Mutating an antibody Fv against a proteasome assembly chaperone 4-like protein

This site sets a mixed chemical problem. Its helices carry arginines and lysines beside small hydrophobic patches, while neighbouring loops expose prolines and backbone polar groups. A binder must cover the greasy surface without leaving buried charges unpartnered. The target is a proteasome assembly chaperone 4-like protein from Thoracicalcarea, possibly a single domain of it. All structures and binding effects here are computed predictions, and may be mistaken.

Target sequence: MVEPAEPRLGTHSFNCRHQSSIVHCQVLRLADSFFLWLADSPSFQQLAVGMPRGPEAVSSLLLNQGVRGQSDQLASRLARRTGKQVFVSCNVNLEDAALRQALEARVVEELKECPDKF

Starting Fv: VH: QVQLVESGGGVVQPGRSLRLSCAASGFTFSSYTMHWVRQAPGKGLEWVAVIFYNTGSKYYTDSVKGRFTISRDNSKNTLYLQMNTLRAEDTAVYYCARLPQTGRLGFLLYFEVWGKGTTVTVSS VL: DIQMTQSPSSLSASVGDRVTITCRASQSIIDNLNWYQQKPGKAPKLLIYAASKLQSGVPSRFSGSGSGTDFTLTISSLQPEDFATYYCQQTMWLPFTFGGGTKVEIK

A model of the two together, with the target as the first chain:
Amino acid sequence: MVEPAEPRLGTHSFNCRHQSSIVHCQVLRLADSFFLWLADSPSFQQLAVGMPRGPEAVSSLLLNQGVRGQSDQLASRLARRTGKQVFVSCNVNLEDAALRQALEARVVEELKECPDKF
Amino acid sequence: QVQLVESGGGVVQPGRSLRLSCAASGFTFSSYTMHWVRQAPGKGLEWVAVIFYNTGSKYYTDSVKGRFTISRDNSKNTLYLQMNTLRAEDTAVYYCARLPQTGRLGFLLYFEVWGKGTTVTVSS
Amino acid sequence: DIQMTQSPSSLSASVGDRVTITCRASQSIIDNLNWYQQKPGKAPKLLIYAASKLQSGVPSRFSGSGSGTDFTLTISSLQPEDFATYYCQQTMWLPFTFGGGTKVEIK
């Protein structure tokens, strides 16, 4: 039996729990890139792109409306890990290193368990 | 048989250049992300650089940024490391290494195939 | 960068001994930890990936455990061919850093 070709675009949702906080995580898979949205409420205050090229300027902050989401750092890390262009909108304060590391760990876990969703 | 064979090492003076090659055989080279790892005499392993199969993205350890360039020629099944402005601390055995066959998001990250190594000695 | 602290730097053991090598990461790496064996003059060889998964062809006397920051490689009954240097490596984030190595020598 011949199955249809897989869709090239798709959405995927998961959560990160850390202490009493829940960060909602949504992925939009694109052809050779993906977009990752992270927030504890409906919010879109920050956007970065991580470029898979070159050793220097591997990310750019495209929108910043005051949240300390460190979207550019996460986009750079994910682009360097995946070799893909990555858009990140992180709308939670990540100055707390424990929360930041927990969120990064949760995203990497999902990447490894559901690679086709990214 | 899957095989990686490095060449191009030698003895050079500080400030000079060398180009290392890694010849690949027994697998579809263009589908694999490739790395360089080095080991100074009597020392441990140090990751040096990566080139991704899908985008050709390149990343380097801080001590070689701006001096080393990783590249590949898929038509020749060959990985390269251009080493400019060599320093004594670049003295090492250089290995090329291959990740597993997934090619997906890089989630299986370990060096499953290594070359034999080529020795670079930088001394006056 | 994520630093990997490996201990001990060397140890002496007899054939048949149980050997334990530890590796600690400077931050959580989940299970993104590999173990390699290297004999003099040879390239490293993968033993364990994803902290605990045994590579094909590696004897079952090798095992890995740990998650987060603390990891252990265990050789349950040391054999003559196991005298070598062992390295851990994290692959959470680039640069992929190695531990300093543990040389296992004949007592």
């Amino acid at each position: 039996m011949v199955e249809p070709a897989e869709p090239r675009l798709g959405t995927h949702s998961f959560n990160c729990r850390h202490q009493s906080s829940i960060v909602h995580c949504q992925v939009l898979r694109l052809a050779d890139s993906f977009f990752l949205w992270l927030a504890d409420s409906p919010s879109f205050q920050q956007l970065a792109v991580g470029m898979p090229r070159g050793p220097e300027a591997v990310s750019s902050l495209l929108l910043n409306q005051g949240v300390r989401g460190q979207s550019d750092q996460l986009a750079s890390r994910l682009a360097r890990r995946t070799g893909k262009q990555v858009f990140v909108s992180c709308n939670v304060n990540l100055e707390d290193a424990a929360l930041r590391q927990a969120l990064e760990a949760r995203v990497v876990e999902e990447l490894k368990e559901c690679p086709d969703k990214f | 048989q899957v095989q990686l064979v490095e060449s191009g090492g030698g003895v050079v003076q500080p400030g000079r250049s060398l180009r290392l090659s890694c010849a690949a055989s027994g697998f579809t080279f263009s589908s694999y992300t490739m790395h360089w790892v080095r080991q100074a005499p009597g020392k441990g392993l140090e990751w040096v650089a990566v080139i991704f199969y899908n985008t050709g993205s390149k990343y380097y350890t801080d001590s070689v940024k701006g001096r080393f360039t990783i590249s590949r020629d898929n038509s020749k099944n060959t990985l390269y490391l251009q080493m400019n402005t060599l320093r004594a601390e670049d003295t090492a055995v250089y290995y090329c290494a291959r990740l597993p066959q997934t090619g997906r998001l890089g989630f299986l990250l370990y060096f499953e195939v290594w070359g034999k190594g080529t020795t670079v000695t930088v001394s006056s | 960068d994520i630093q990997m602290t490996q201990s001990p730097s060397s140890l002496s053991a007899s054939v048949g001994d149980r050997v334990t090598i530890t590796c600690r990461a400077s931050q959580s790496i989940i299970d993104n930890l590999n173990w390699y064996q290297q004999k003099p003059g040879k390239a490293p060889k993968l033993l364990i990936y994803a902290a605990s998964k045994l590579q094909s062809g590696v004897p079952s006397r090798f095992s890995g455990s740990g998650s987060g920051t603390d990891f252990t490689l265990t050789i349950s009954s040391l054999q003559p061919e196991d005298f070598a240097t062992y390295y851990c490596q994290q692959t959470m984030w680039l640069p992929f850093t190695f531990g300093g190595g543990t040389k296992v020598e004949i007592k």

Numbering is sequential along each chain. Antibody residues are marked VH or VL, and unmarked residues belong to the target. Initially, VH CDR-H2 lies against the Pro52 loop and the helix end around Arg80 to Gly83, CDR-H3 reaches Arg81 and Pro115, and VL covers the helices bearing Arg81 and Val108. Each mutant is built on and compared with the template, the best design so far.

The first mutant pairs VH p.Lys58Glu with VH p.Leu105Ile. The lysine grazes Pro52, Gly54 and Pro55, and the leucine has no stable partner. The ranking is essentially unchanged. Both replacements only brush the target, suggesting that these positions are peripheral in this pose.

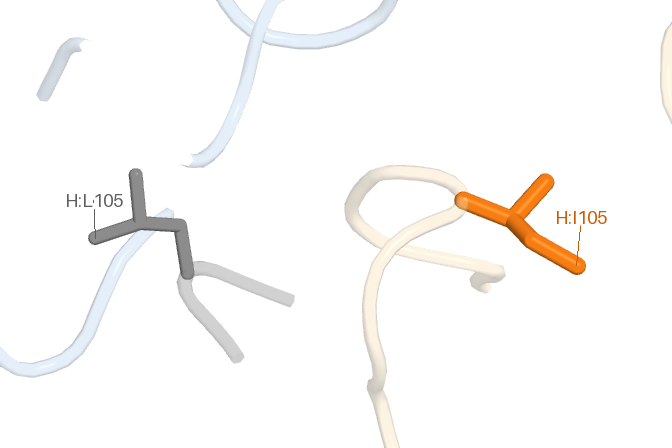
VH p.Leu105Ile, with the old binder laid onto the new pose and no target residue near enough to draw; close-ups show old side chains gray, new ones orange and target residues blue. In every panel, a dashed line is a polar contact in that particular model; only those that persist from model to model count as bonds in the text.

The next combines VH p.Asn54Tyr and p.Leu109Phe with VL p.Gln55His and p.Met92Leu. VH Asn54 skims Thr82 to Lys84, VH Leu109 rests on Arg81, and VL Gln55 makes no lasting contact. VL Met92 packs against Val108 and hydrogen-bonds to Arg81 through its backbone. This mutant ranks far worse. No reliable pose emerges, so the cause cannot be located.

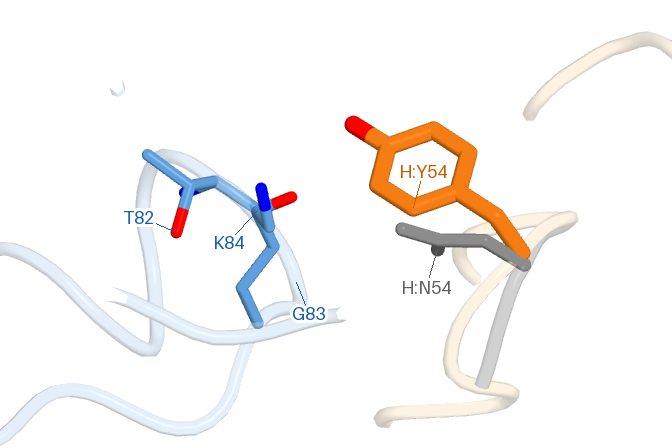
VH p.Asn54Tyr, laid onto the template's pose beside Thr82, Gly83 and Lys84.

VH p.Leu109Phe and VL p.Met92Leu recur, now with VH p.Lys58Gly and p.Gln101Asn. The first two alter residues touching Arg81; VH Lys58 is marginal and VH Gln101 has no steady contact. The result is greatly inferior by the score, again without a trustworthy pose. Suspicion falls on the shared pair, perhaps because branched or rigid side chains fit poorly here, but neither is isolated.

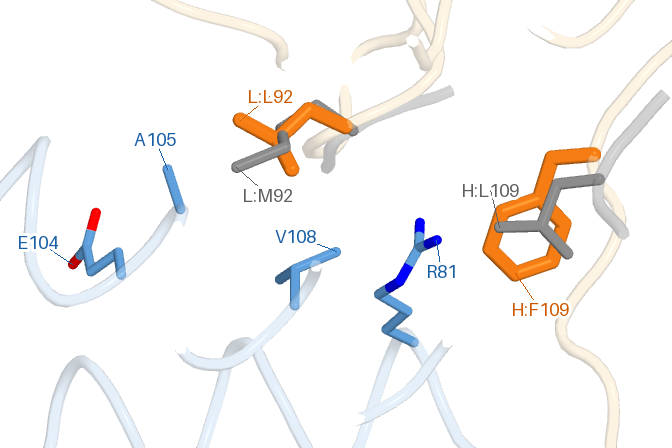
VL p.Met92Leu and VH p.Leu109Phe, with Arg81, Glu104, Ala105 and Val108.

VH p.Gly106Arg adds a side chain where there was no persistent contact, while VL p.Asn32Asp changes a hydrogen-bond partner of Lys112. The modelled interface improves, and this mutant becomes the template. VL Asp32 forms salt bridges with both Arg81 and Lys112; VH Arg106 lies on Pro115 and pairs with Asp116. Charge complementarity is the likely explanation, since aspartate adds a negative charge with little change of shape, though the two contributions cannot be separated.

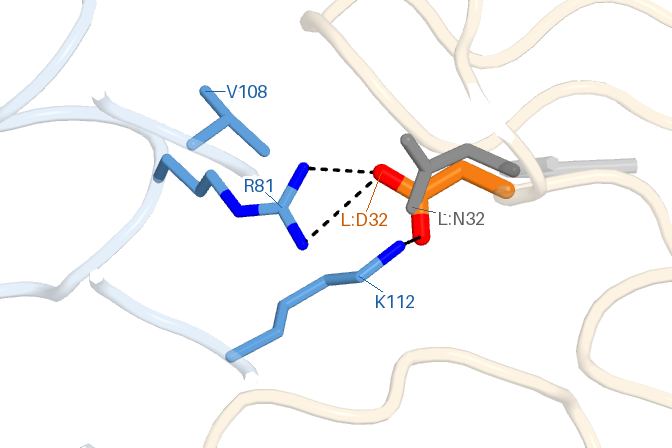
VL p.Asn32Asp with Arg81, Val108 and Lys112.

VH p.Ser57Ala removes a hydroxyl from a residue that packs on Pro52 and hydrogen-bonds to its backbone. The mutant ranks better and is carried forward. Alanine keeps the packing without the bond, while VL Met92 loses a contact with Ala105. A methyl group may be cheaper to bury against proline, but the contacts alone do not explain the gain.

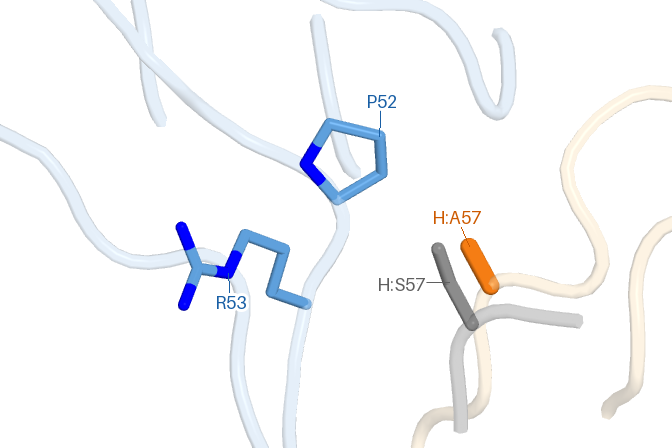
VH p.Ser57Ala beside Pro52 and Arg53.

Four consecutive CDR-H3 positions then change: VH p.Arg104Gln, p.Leu105Gln, p.Arg106Lys and p.Phe107Ile. In this template the arginines merely graze Pro115 and the leucine is unengaged, whereas VH Phe107 covers Thr82, Leu111 and Pro115 and makes a backbone hydrogen bond to Arg81. The modelled interface deteriorates. VH Lys106 pairs with Glu113, but the glutamines hardly engage, VH Ile107 retains only Pro115, and VH Leu109 leaves Arg81. Lost packing plausibly outweighs the new salt bridge.

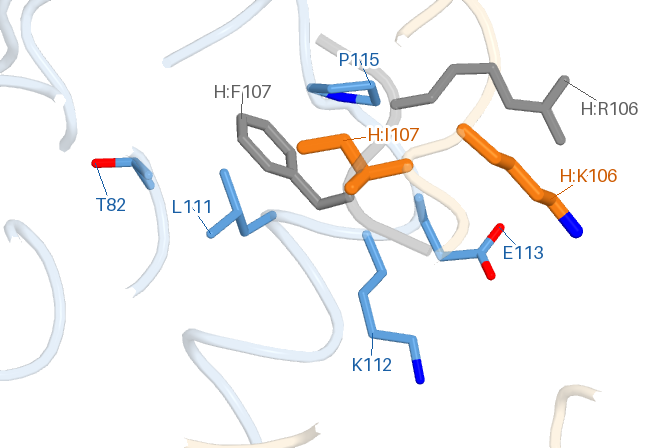
VH p.Phe107Ile and p.Arg106Lys, with Thr82, Leu111, Lys112, Glu113 and Pro115.

VH p.Leu109Phe is next made alone, replacing the leucine that lies against Arg81. It ranks worse. Phenylalanine still packs on Arg81, VH Lys58 gains a backbone bond with Glu56, and VL Met92 regains Ala105. These contacts offer no clear reason for the decline; the ring may fit awkwardly in this particular loop.

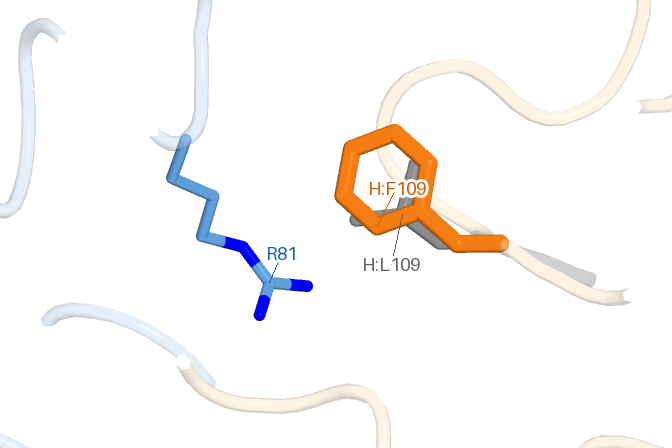
VH p.Leu109Phe against Arg81.

VH p.Phe52Tyr and p.Phe107Ile alter two rings, the first covering Arg81 to Gly83 and the second Thr82, Leu111 and Pro115. By the score, the mutant is far inferior. The tyrosine hydrogen-bonds to the backbone of Arg80 and Arg81, and VH Arg106 pairs with Glu113. However, VH Ile107 loses Thr82 and the Arg81 bond, and VH Leu109 also leaves Arg81. The added polar contacts apparently cannot offset this loosening.

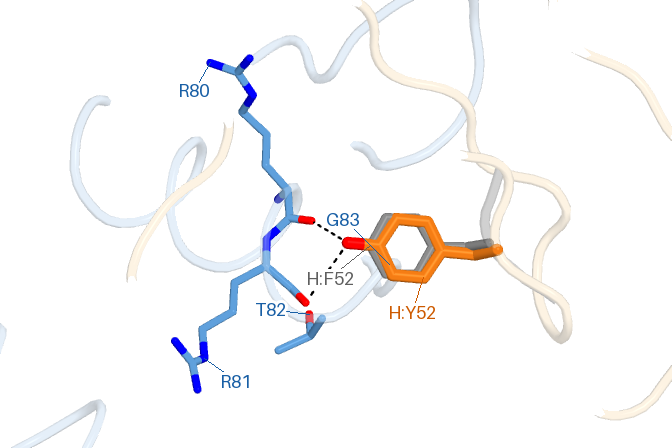
VH p.Phe52Tyr with Arg80, Arg81, Thr82 and Gly83.

Another mutant carries VH p.Ala57Ser, p.Lys58Ala, p.Arg104Gly and p.Leu105Pro. Only VH Ala57, on Pro52, makes a substantial contact beforehand. The ranking holds steady, and the template stays. The restored serine meets Arg53 and hydrogen-bonds to the backbone of the target's Ala57, while the other replacements contribute little contact. VH Phe52 and VH Thr55 switch partners, suggesting that CDR-H2 has alternative seatings and that alanine's advantage depends on context.

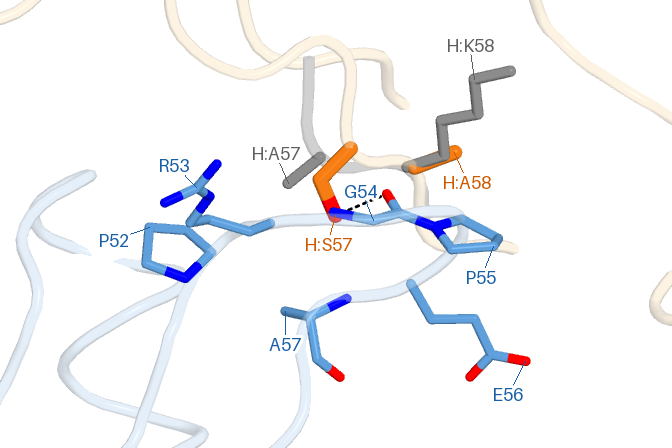
VH p.Ala57Ser and p.Lys58Ala beside target residues Pro52 to Ala57, with the old binder laid onto the new pose.

VH p.Phe52Glu is combined with VL p.Asp32Trp, p.Met92Thr and p.Leu94Trp. The original residues respectively cover Arg81 to Gly83, bridge Arg81 and Lys112, engage Arg81 and Val108, and hold Arg80. This combination ranks much worse, and the complex cannot be placed with confidence. Losing the carboxylate and remodelling three packing residues probably removes too much at once.

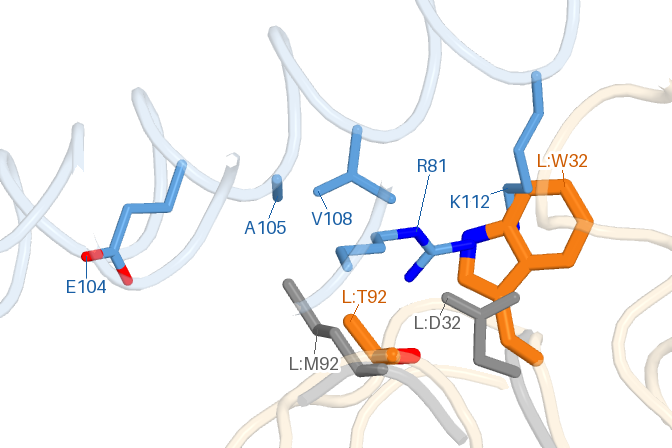
VL p.Asp32Trp and p.Met92Thr, laid onto the template's pose near Arg81, Val108 and Lys112.

VH p.Thr55Leu and VL p.Thr91Tyr replace two threonines: the former hydrogen-bonds to the Gly83 backbone, and the latter to Arg81 through its own backbone. The modelled interface deteriorates sharply. The leucine rests on Arg53, the tyrosine scarcely reaches Arg81, and both VH Phe52 and VH Leu109 lose that arginine. Despite some gains elsewhere, the added bulk seems to disrupt the enclosure around Arg81.

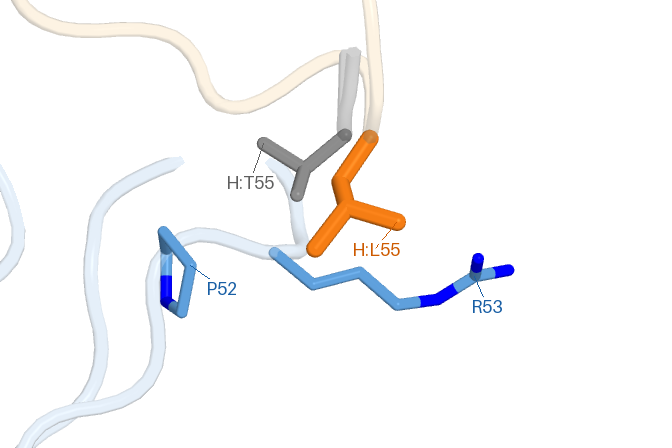
VH p.Thr55Leu near Pro52 and Arg53, with the old binder laid onto the new pose.

VH p.Leu99Glu and p.Thr102Ser, at positions without steady target contacts, accompany VH p.Phe107Ile and p.Leu109Phe, whose original residues meet Arg81 and, for VH Phe107, Thr82, Leu111 and Pro115. The mutant is superior by the score and becomes the template. VH Ile107 keeps all but Thr82, VH Phe109 lies on Arg81, and VH Glu99 and VH Ser102 remain unengaged. CDR-H2 shifts toward Arg80 and the Pro52 loop, while VH positions 104 to 106 now engage the target extensively. Because VH p.Leu109Phe alone was unfavorable, the gain probably reflects a cooperative reshaping of CDR-H3.

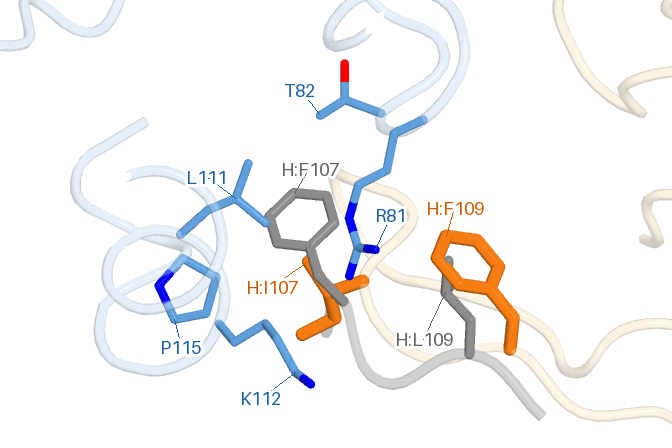
VH p.Phe107Ile and p.Leu109Phe, with Arg81, Thr82, Leu111, Lys112 and Pro115.

The following mutant has VH p.Ala57Lys, p.Arg104Phe and p.Leu105Trp, plus VL p.Ser28Thr. VH Ala57 touches Pro52 and Arg53, VH Leu105 packs on Lys84 and Phe118, and VL Ser28 brushes Ala105. VH Arg104, although close to the like-charged Arg29, hydrogen-bonds to the backbone of Leu30, Ala31, Ser33 and Phe118. The design ranks far worse and yields no dependable pose. Phenylalanine cannot supply those bonds, a plausible cause, though the larger residues at VH 57 and 105 could also interfere.

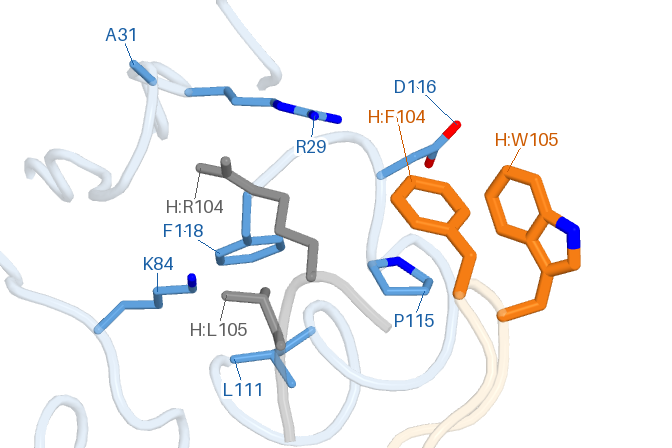
VH p.Arg104Phe and p.Leu105Trp, laid onto the template's pose near Arg29, Ala31, Lys84 and Phe118.

VH p.Lys58Glu returns by itself, with the lysine now packing on Pro55 and making backbone bonds with Gly54 and Glu56. The two designs rank about equally. Glutamate retains Pro55 and Gly54, with some contacts exchanged elsewhere. Charge appears to matter little at a position that binds largely through its main chain.

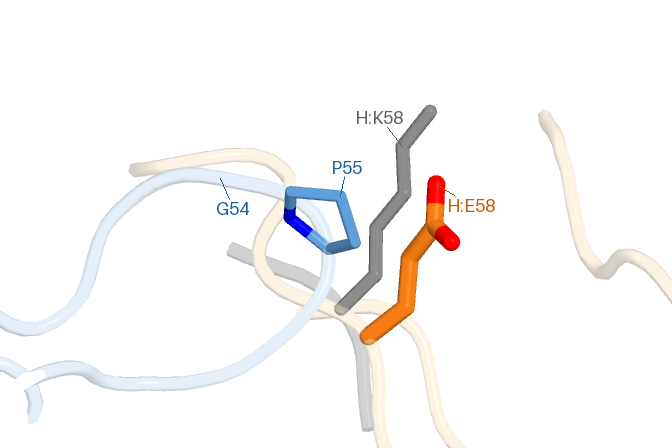
VH p.Lys58Glu beside Gly54 and Pro55.

VH p.Arg106Thr is paired with VL p.Leu94Tyr. The arginine hydrogen-bonds to the backbone of Arg80, Arg81 and Thr82 and packs on Thr82; the leucine only skirts Arg80. This mutant proves inferior by the score. Tyrosine packs on Arg80 and Arg81, but threonine merely grazes Leu111, and several CDR-H2 contacts disappear. The short side chain probably cannot reach the helix end.

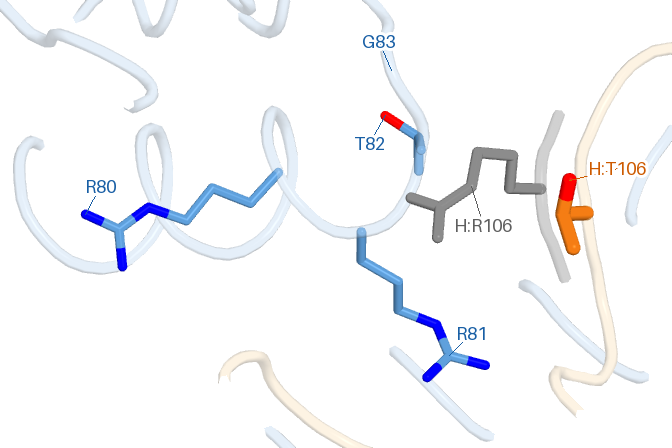
VH p.Arg106Thr with Arg80, Arg81, Thr82 and Gly83.

The same residues, one bonded to the helix end and one just touching Arg80, undergo VH p.Arg106Gln and VL p.Leu94Phe. The modelled interface is comparable, so the template is retained. Glutamine also loses the hydrogen bonds, while phenylalanine packs on Arg80 and Arg81. The arginine's network therefore seems replaceable, perhaps by aromatic packing. Whether glutamine or phenylalanine accounts for the difference from the preceding mutant is unresolved.

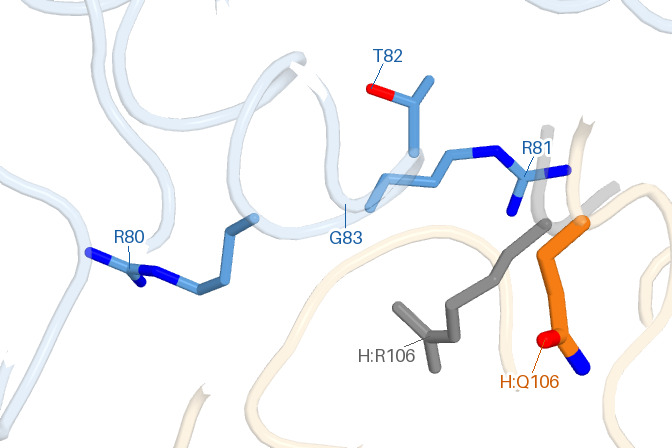
VH p.Arg106Gln with Arg80, Arg81, Thr82 and Gly83.

The best design carries VH p.Ser57Ala, p.Leu99Glu, p.Thr102Ser, p.Gly106Arg, p.Phe107Ile and p.Leu109Phe, together with VL p.Asn32Asp. It ranks far better than the starting Fv, and its interface is predicted with confidence.

Final Fv: VH: QVQLVESGGGVVQPGRSLRLSCAASGFTFSSYTMHWVRQAPGKGLEWVAVIFYNTGAKYYTDSVKGRFTISRDNSKNTLYLQMNTLRAEDTAVYYCAREPQSGRLRILFYFEVWGKGTTVTVSS VL: DIQMTQSPSSLSASVGDRVTITCRASQSIIDDLNWYQQKPGKAPKLLIYAASKLQSGVPSRFSGSGSGTDFTLTISSLQPEDFATYYCQQTMWLPFTFGGGTKVEIK

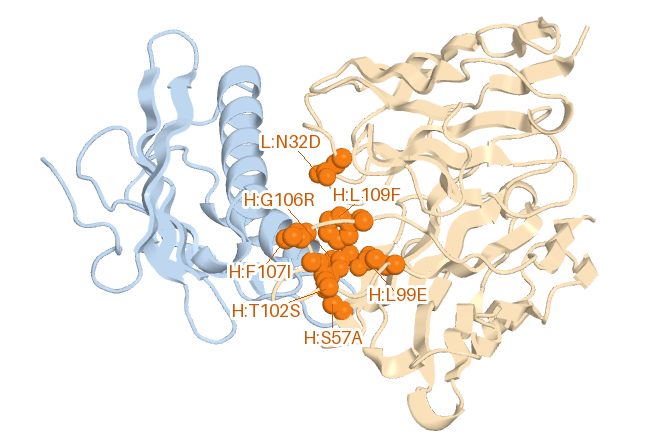
The final complex, with the target pale blue, the binder pale orange and side chains that differ from the start as orange spheres.

The predictions favor a binder that encloses Arg81 with both chains, using backbone hydrogen bonds from VL Thr91, VL Met92 and VH Ile107, and aromatic packing from VL Trp93 and VH Phe109. They favor carboxylates at VL 31 and 32 to meet Lys112, the latter also reaching Arg81. Hydrophobic side chains at VL 30, 92 and 93 cover Val108, and VH 107 covers Leu111 and Pro115. In CDR-H2, they favor phenylalanine at VH 52 and small residues at VH 55 and 57, while VH 58 tolerates either charge.

In the final CDR-H3 arrangement, arginine at VH 104 suits a cluster of backbone acceptors; arginine at VH 106 does likewise but appears less essential. The models discourage combinations that remove the VH 104 or VL 32 polar networks, add bulk at VH 55 and VL 91, or loosen the packing around Arg81. They favor phenylalanine at VH 109 only alongside the other CDR-H3 mutations.